Variants of a minibinder against a Clostridium PBP domain-containing protein

The target was a PBP domain-containing protein from Clostridium: MKKKRLKTLWLIFSITIAMLGVGCKKDAETKDQKPKNIRIICEDTVLPMVNDLVRDYNLNNDPVVTVESVDRESAFNKLKNSKVDILIGYVQSDNKEIDSEMLAYDSIGIIVNATNKVNSIGTSDLKKIYTGNIVNWEKLKGESKTIVPVAFKNIMNSVQYEFNIKIMDTPVKEQMSSNMQYVGSIEEMKNFVAQNKNAIGFMPGQWYNKESVFLKLNGIDITTSNLKNKLYSLRFPIQMCYSKEKKDSLKELFQYFKSEDCKKIIRKYCIEAF

The starting binder was: SEEDIELIEALIKEIVRLTKSIEQIIEKHNKAGLKGKPFSDDNEELIEWPLKHIAYAIKSIGIIIEKIKKE

This is the structural model for those sequences.
């Protein structure tokens, strides 16, 4: 089994590399002549911002725009198969026939329960929490209570992947705290931390509401200035991806994305790229 | 395990996607007559970010392979 699986891995790797040079003309979808509804797909990472943008656009524009939230791989497959018109999120195209443009930047905040008295954490201590080397809030000048670290089940989730790169060094669960809790969505992350006094988690800044408590990271707040100046380290880009042949049919929506009205909405959640 | 193999496959797919994205940015830069000149700030970030993700993915695959060898 070990030898067979290793050979299978090398075969898969070789096939993947060989496809890097494939032209995209055969994969391009013919432009549809009936753009009655524009279909946006995203990961829940960007859903609060995109929902608000779609609502605002639909107040004054035709055609009507819809949004659906799924996992990143499913979203990208739907774009490639012309099941949707635009993908918004933390993705980059592997297809010459798909274009991408910057829309915004967001943060990943470290969230604790509203009753937690800790207001700042260093990246080293944060890693120690998630590896089980710090297990009690008293080590961080909090109450003498056991820490419940919360993470996402899917390590390919955009938020989890970015956390792993900046804070952790491994996706393998065996190197994580034995007290770790896993959730399947950002909504579940937010709710779990809100309902559990000793929990610590992480989620995009755009999911913030007044009941959320974000810690300072290495003494640095999530602010517009700290994100623009790259002082807050857990920051990520948000792009929109679309078929190049559909660009003309999406022209009015792209004009909206460059508008001051759109930028005002983006600023409620994160930082506009334009 | 089966889960470990599936994770390696997902990480390899991610490396390929990110590599192609970087190539597209470089190609666009060169077609604009900017070969040998600095990237814009946005394009630098769109190159640096994927490179960090690729490095992490390669490291993660190595760790998982060592885990599989011990099984």
């Amino acid at each position: 089994m070990k030898k067979k699986r290793l050979k299978t891995l090398w075969l898969i790797f070789s096939i993947t590399i060989a496809m890097l040079g494939v032209g995209c003309k055969k994969d391009a979808e013919t432009k549809d002549q009936k753009p009655k509804n524009i279909r946006i797909i995203c990961e829940d990472t960007v859903l609060p911002m995109v929902n608000d943008l779609v609502r605002d656009y639909n107040l004054n524009n035709d055609p009507v725009v819809t949004v659906e939230s799924v996992d990143r791989e499913s979203a990208f497959n739907k774009l490639k198969n012309s099941k949707v018109d635009i993908l918004i999120g933390y993705v980059q195209s592997d297809n010459k026939e798909i274009d991408s443009e910057m829309l915004a930047y967001d943060s990943i905040g470290i969230i604790v329960n509203a009753t937690n008295k800790v207001n700042s954490i260093g990246t080293s201590d944060l890693k120690k929490i998630y590896t089980g080397n710090i297990v009690n809030w008293e080590k961080l000048k909090g109450e003498s209570k056991t820490i419940v670290p919360v993470a996402f089940k899917n390590i390919m989730n955009s938020v989890q992947y970015e956390f792993n790169i900046k804070i952790m060094d491994t996706p393998v669960k065996e190197q994580m705290s034995s007290n770790m809790q896993y959730v399947g969505s950002i909504e579940e992350m937010k709710n779990f931390v809100a309902q559990n006094k000793n929990a610590i988690g992480f989620m995009p800044g755009q999911w913030y509401n007044k009941e959320s408590v974000f810690l300072k990271l290495n003494g640095i707040d999530i602010t517009t200035s700290n994100l623009k100046n790259k002082l807050y380290s857990l920051r990520f880009p948000i792009q929109m991806c679309y078929s190049k042949e559909k660009k003309d049919s999406l022209k009015e929506l792209f004009q909206y994305f460059k508008s001051e009205d759109c930028k005002k909405i983006i600023r409620k959640y994160c930082i506009e790229a334009f | 395990s089966e889960e470990d193999i599936e994770l390696i496959e997902a990480l390899i797919k991610e490396i390929v996607r990110l590599t192609k994205s970087i190539e597209q940015i470089i190609e666009k830069h060169n077609k604009a007559g900017l070969k040998g000149k600095p990237f814009s700030d946005d394009n630098e970030e769109l190159i640096e970010w994927p490179l960090k993700h690729i490095a992490y993915a390669i490291k993660s695959i190595g760790i998982i392979i060592e885990k599989i060898k011990k099984e």

Nothing was measured in a laboratory: both the structures and the effect of each mutation were computed predictions.

The first variant put lysine in place of the binder's Gln24, a first-helix residue hydrogen-bonded to the backbone of target Asn95. Predicted affinity was about unchanged, so the starting design remained the reference, the best design so far. Lysine kept that bond and added others to target Ser93 and Ile98, without evident benefit.

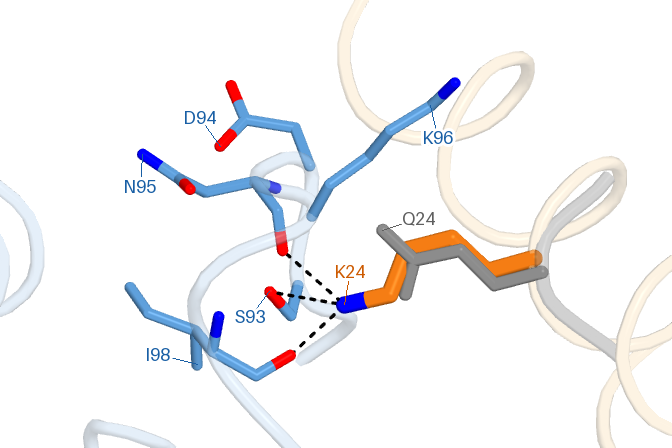
Lysine (orange) in place of Gln24 (gray), with target residues including Ser93, Asn95 and Ile98 (blue). Each close-up shows one of several predicted models, with close polar atoms joined by dashes; some don't hold up in repeat predictions, and the text doesn't count them.

Next came asparagine in place of Arg17, which lay against target Asp94, and serine in place of second-helix Pro50, which rested on target Gln92. Modelled binding improved, and this variant became the reference. Both new residues only grazed the target. Removing proline may have steadied the helix, but neither mutation was tested alone.

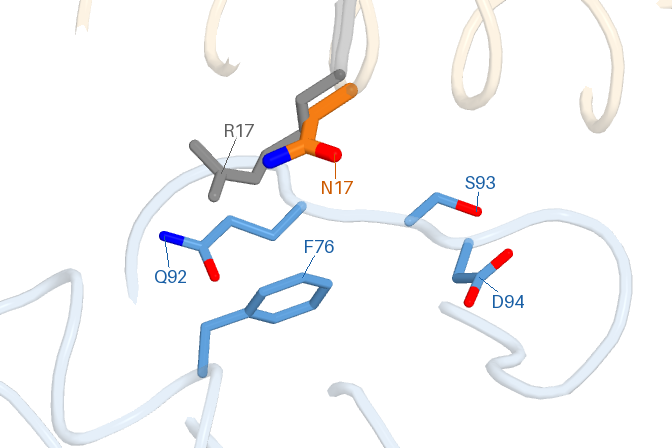
Asparagine in place of Arg17, with target Phe76, Ser93 and Asp94.

Tyrosine was tried in place of Ser21, which brushed target Val91 and Ser93. This variant was predicted to associate less readily than the reference and was dropped. The ring reached target Gln92 and Gln239, but binder Lys28 and Trp49 lost contacts, suggesting that its bulk disturbed the surrounding fit.

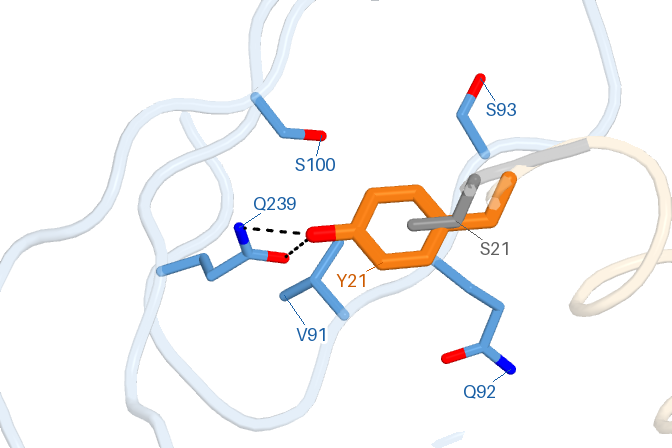
Tyrosine in place of Ser21, with target Val91, Gln92 and Gln239.

Isoleucine went in place of Leu7, which touched target Ile155 and Met156, and phenylalanine in place of Ile63, which skimmed target Thr170 and Val172. Carrying both, the binder was expected to match the reference, which stayed. Phenylalanine met target Pro171 and Val172 while isoleucine lost Met156, perhaps an even trade.

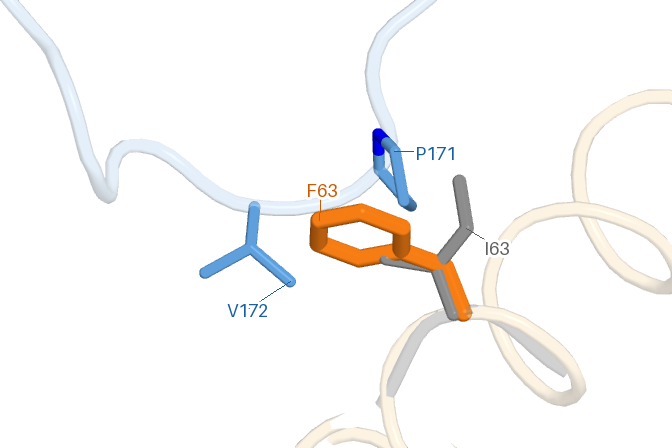
Phenylalanine in place of Ile63, overlaid, with target Pro171 and Val172.

Alanine was put in place of Leu18, a first-helix residue leaning on target Val91. This raised predicted affinity and gave a new reference. Alanine made no lasting target contact, but binder Ser21 and Trp49 now settled against target Gln92. The smaller side chain probably let its neighbours seat better.

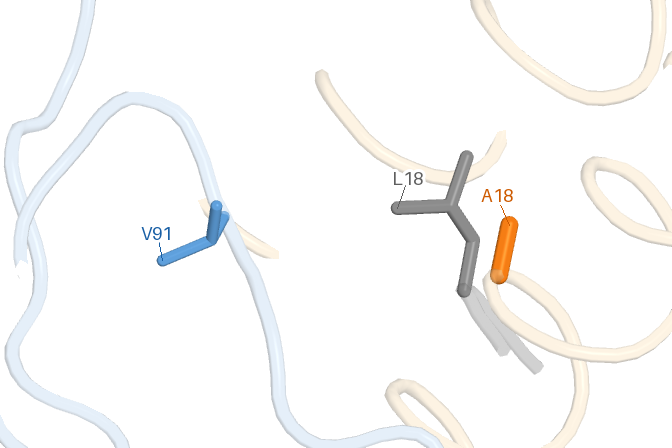
Alanine in place of Leu18, with target Val91.

Another variant had valine in place of both Asn17, which touched target Asp94, and Ile63, which now touched target Glu174. With these introduced, computed binding stayed about the same, and the reference was kept. Binder Val17 still met Asp94 and Val63 met target Val172, apparently exchanging one modest contact for another.

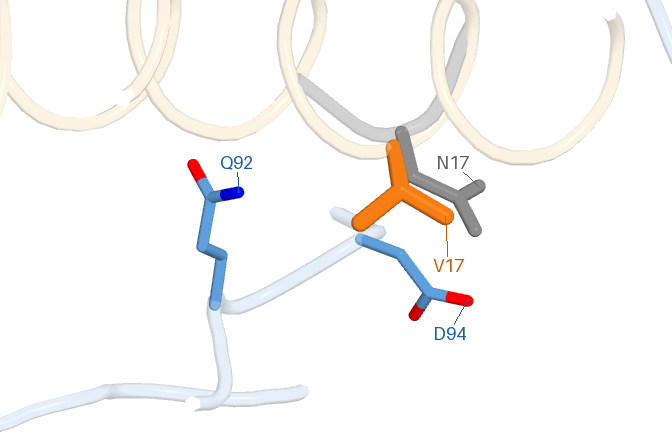
Valine in place of Asn17, overlaid, with target Gln92 and Asp94.

Tyrosine in place of Asn17, beside target Asp94, was paired with glutamate in place of Lys67, which just reached target Glu174. The variant was modelled as associating less readily and was set aside. Tyrosine made only glancing contacts and glutamate no steady ones. Losing the Asp94 contact or bringing a negative charge near Glu174 could have been responsible.

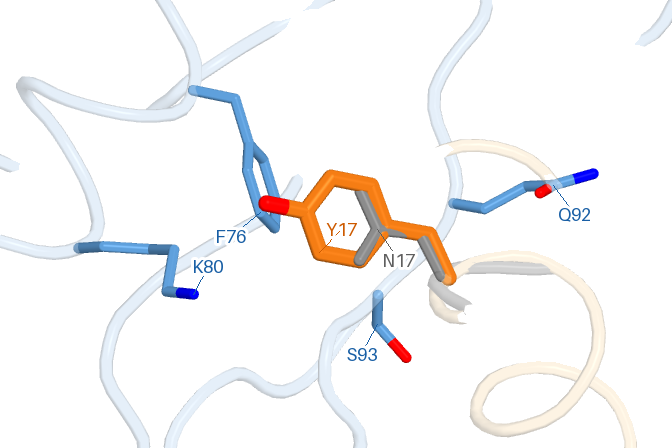
Tyrosine in place of Asn17, overlaid, with target Phe76, Gln92 and Ser93.

Leucine went in place of second-helix Trp49, which nestled among target Tyr90, Val91, Gln92, Glu162 and Pro237 and hydrogen-bonded to Glu162. Carrying leucine, the binder was predicted to be far weaker, so tryptophan stayed. Of those partners, only Tyr90 and Pro237 remained. Leucine has neither the broad indole ring nor its hydrogen-bond donor, which likely explained the loss.

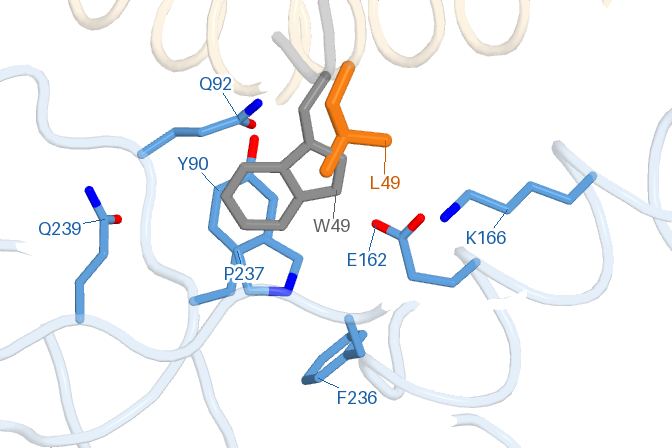
Leucine in place of Trp49, with target Tyr90, Gln92, Glu162 and Pro237.

Isoleucine in place of Leu7, which lay on target Ile155, came with methionine in place of Glu23, which had no steady target partner. The pair left predicted affinity about level and was not kept. Isoleucine preserved the contact and methionine added none, so the target presumably saw much the same surface.

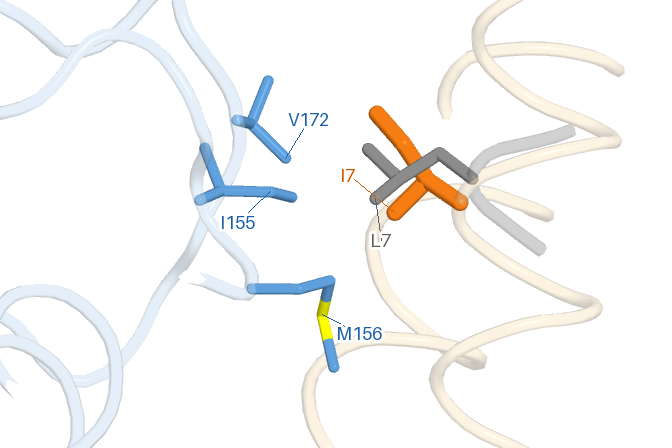
Isoleucine in place of Leu7, with target Ile155, Met156 and Val172.

Asparagine was tried in place of Ser21, now hydrogen-bonded to target Gln92, with tyrosine in place of Glu27, which lacked a steady target contact. Modelled binding hardly moved, and the reference stood. Asparagine made the same bond and tyrosine found no partner, suggesting that either small polar residue suited position 21.

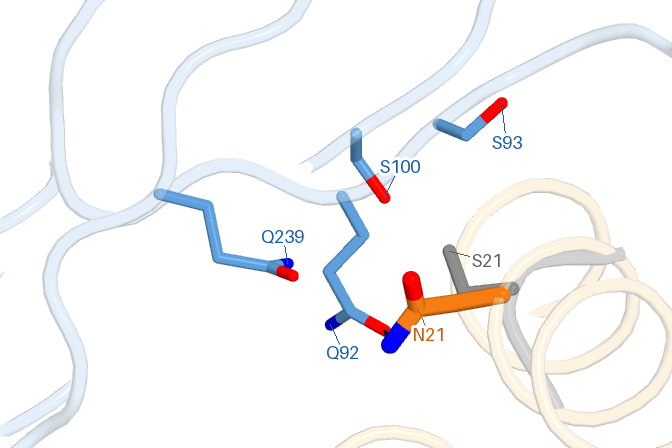
Asparagine in place of Ser21, overlaid, with target Gln92 and Ser93.

Arginine went in place of Asn17, against target Asp94, and asparagine in place of Ala57, which grazed target Tyr161. This variant was predicted to associate more readily and became the reference. Arginine lay on target Phe76 and formed salt bridges with Glu73 and Asp94, despite the target's like-charged Arg72 nearby. Binder Asn57 hydrogen-bonded to Tyr161. Either set of contacts could have supplied the gain.

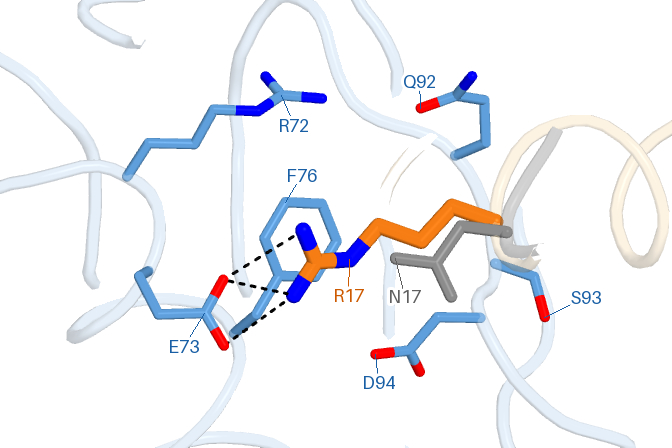
Arginine in place of Asn17, overlaid, with target Arg72, Glu73, Phe76 and Asp94.

Glutamine in place of Ile5, which had no steady target contact, accompanied methionine in place of the salt-bridging Arg17. Carrying these, the binder was expected to be much weaker, and both were discarded. Methionine still touched target Phe76 and Asp94 but could not form salt bridges. That seemed the likelier cause, though glutamine may have contributed.

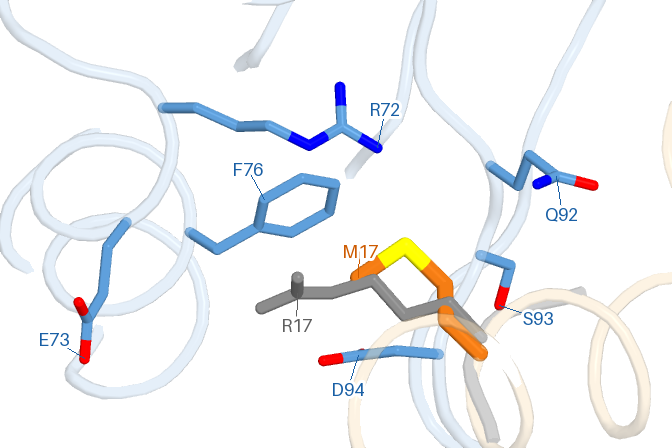
Methionine in place of Arg17, with target Glu73, Phe76 and Asp94.

Tyrosine alone was then put in place of Arg17, the partner of target Glu73, Phe76 and Asp94. It lowered predicted affinity sharply, so arginine stayed. Like methionine, tyrosine kept the packing without the salt bridges. This single mutation suggested that positive charge mattered here in this reference, although an earlier design had improved while giving up arginine alongside Pro50.

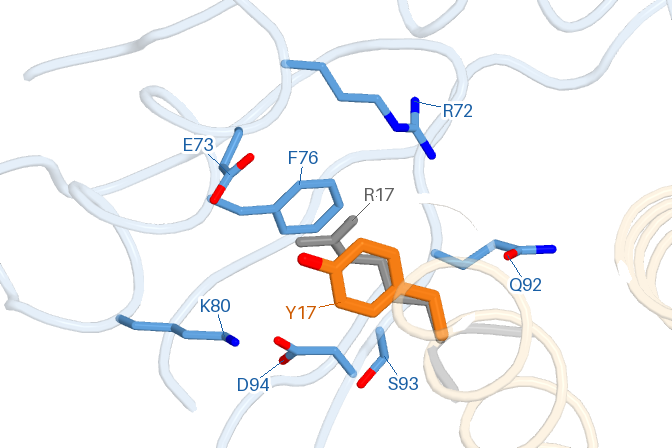
Tyrosine in place of Arg17, with target Glu73, Phe76 and Asp94.

Methionine went in place of His53, which touched target Tyr161 and Ile165 and hydrogen-bonded to Glu162, and tyrosine in place of the terminal Glu71, which had no steady partner. With both introduced, computed binding weakened, and the reference held. Methionine retained the packing and tyrosine gained no contact, pointing to the lost Glu162 bond as the probable cost.

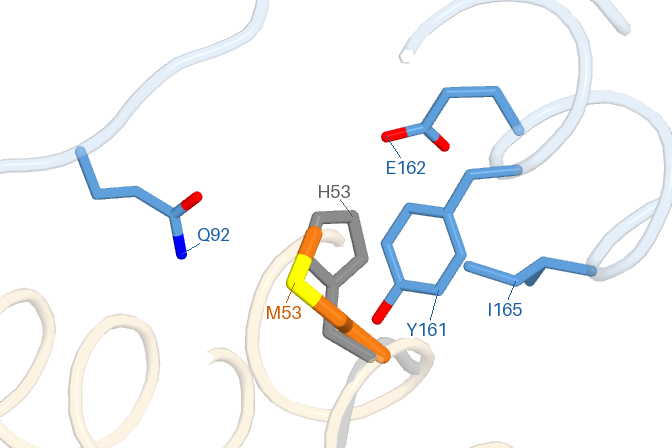
Methionine in place of His53, with target Tyr161, Glu162 and Ile165.

Threonine in place of Ile15, which made no lasting target contact, was combined with serine in place of Lys52, which sat near target Lys166. The variant was modelled as associating more readily and became the reference. Threonine stayed off the target, and serine only brushed target Ile165. Relief of repulsion between the lysines was a plausible reason, though the mutations were not separated.

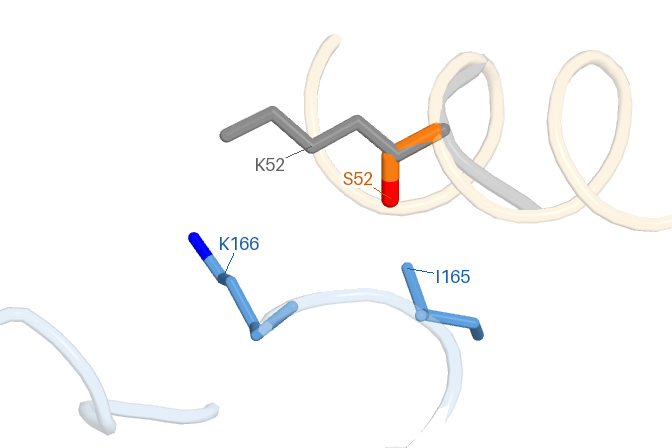
Serine in place of Lys52, with target Ile165 and Lys166.

Isoleucine went in place of Leu46, which contacted target Met102, Pro237 and Gln239, and leucine in place of Trp49, still packed across its site and bonded to target Glu162. Carrying both, the binder was predicted to be weaker and was not kept. Isoleucine held only Met102, while leucine touched target Phe236 and Pro237 and made no hydrogen bond. This agreed with the earlier loss of tryptophan, leaving isoleucine's share unknown.

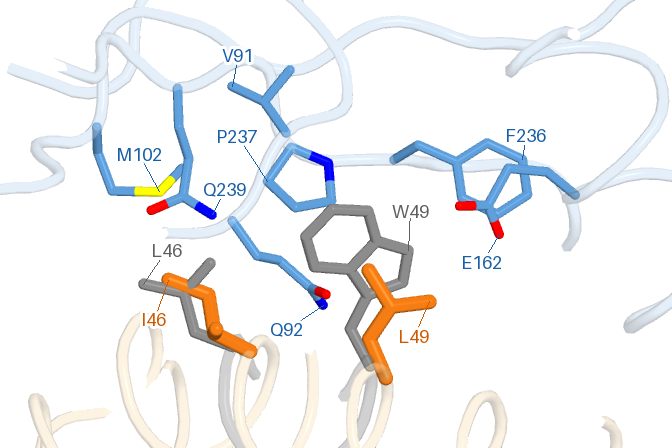
Leucine in place of Trp49 and isoleucine in place of Leu46, with target Met102, Glu162 and Pro237.

The best design overall carried Thr15, Ala18, Ser50, Ser52 and Asn57, with Arg17 restored. Its interface was confidently modelled, and it was predicted to bind far better than the start.

Its sequence was: SEEDIELIEALIKETVRATKSIEQIIEKHNKAGLKGKPFSDDNEELIEWSLSHIAYNIKSIGIIIEKIKKE

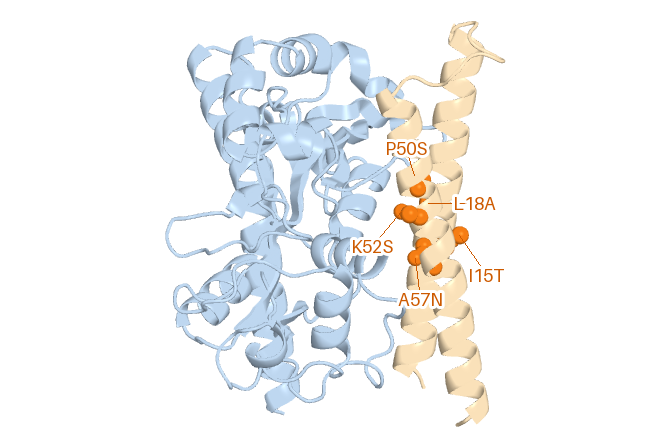
The final complex, with the target pale blue, the binder pale orange and side chains that differ from the start as orange spheres.

Against this target, the predictions favored a second helix with tryptophan at 49 and probably histidine at 53, rings that both packed and hydrogen-bonded to target Glu162. On the first helix they favored a small residue at 18, a small polar one at 21 and, in the later designs, arginine at 17 facing target Asp94. Serines at 50 and 52 and asparagine at 57 had support only from paired mutations. Binder Lys13, Glu14, Lys28, Glu45 and Lys59 formed salt bridges but were never varied, while positions 7 and 63 tolerated other hydrophobic residues. The predictions argued against leucine at 49, tyrosine at 17 or 21 and, less certainly, methionine at 17 or 53, proline at 50 and a positive charge at 52 beside target Lys166.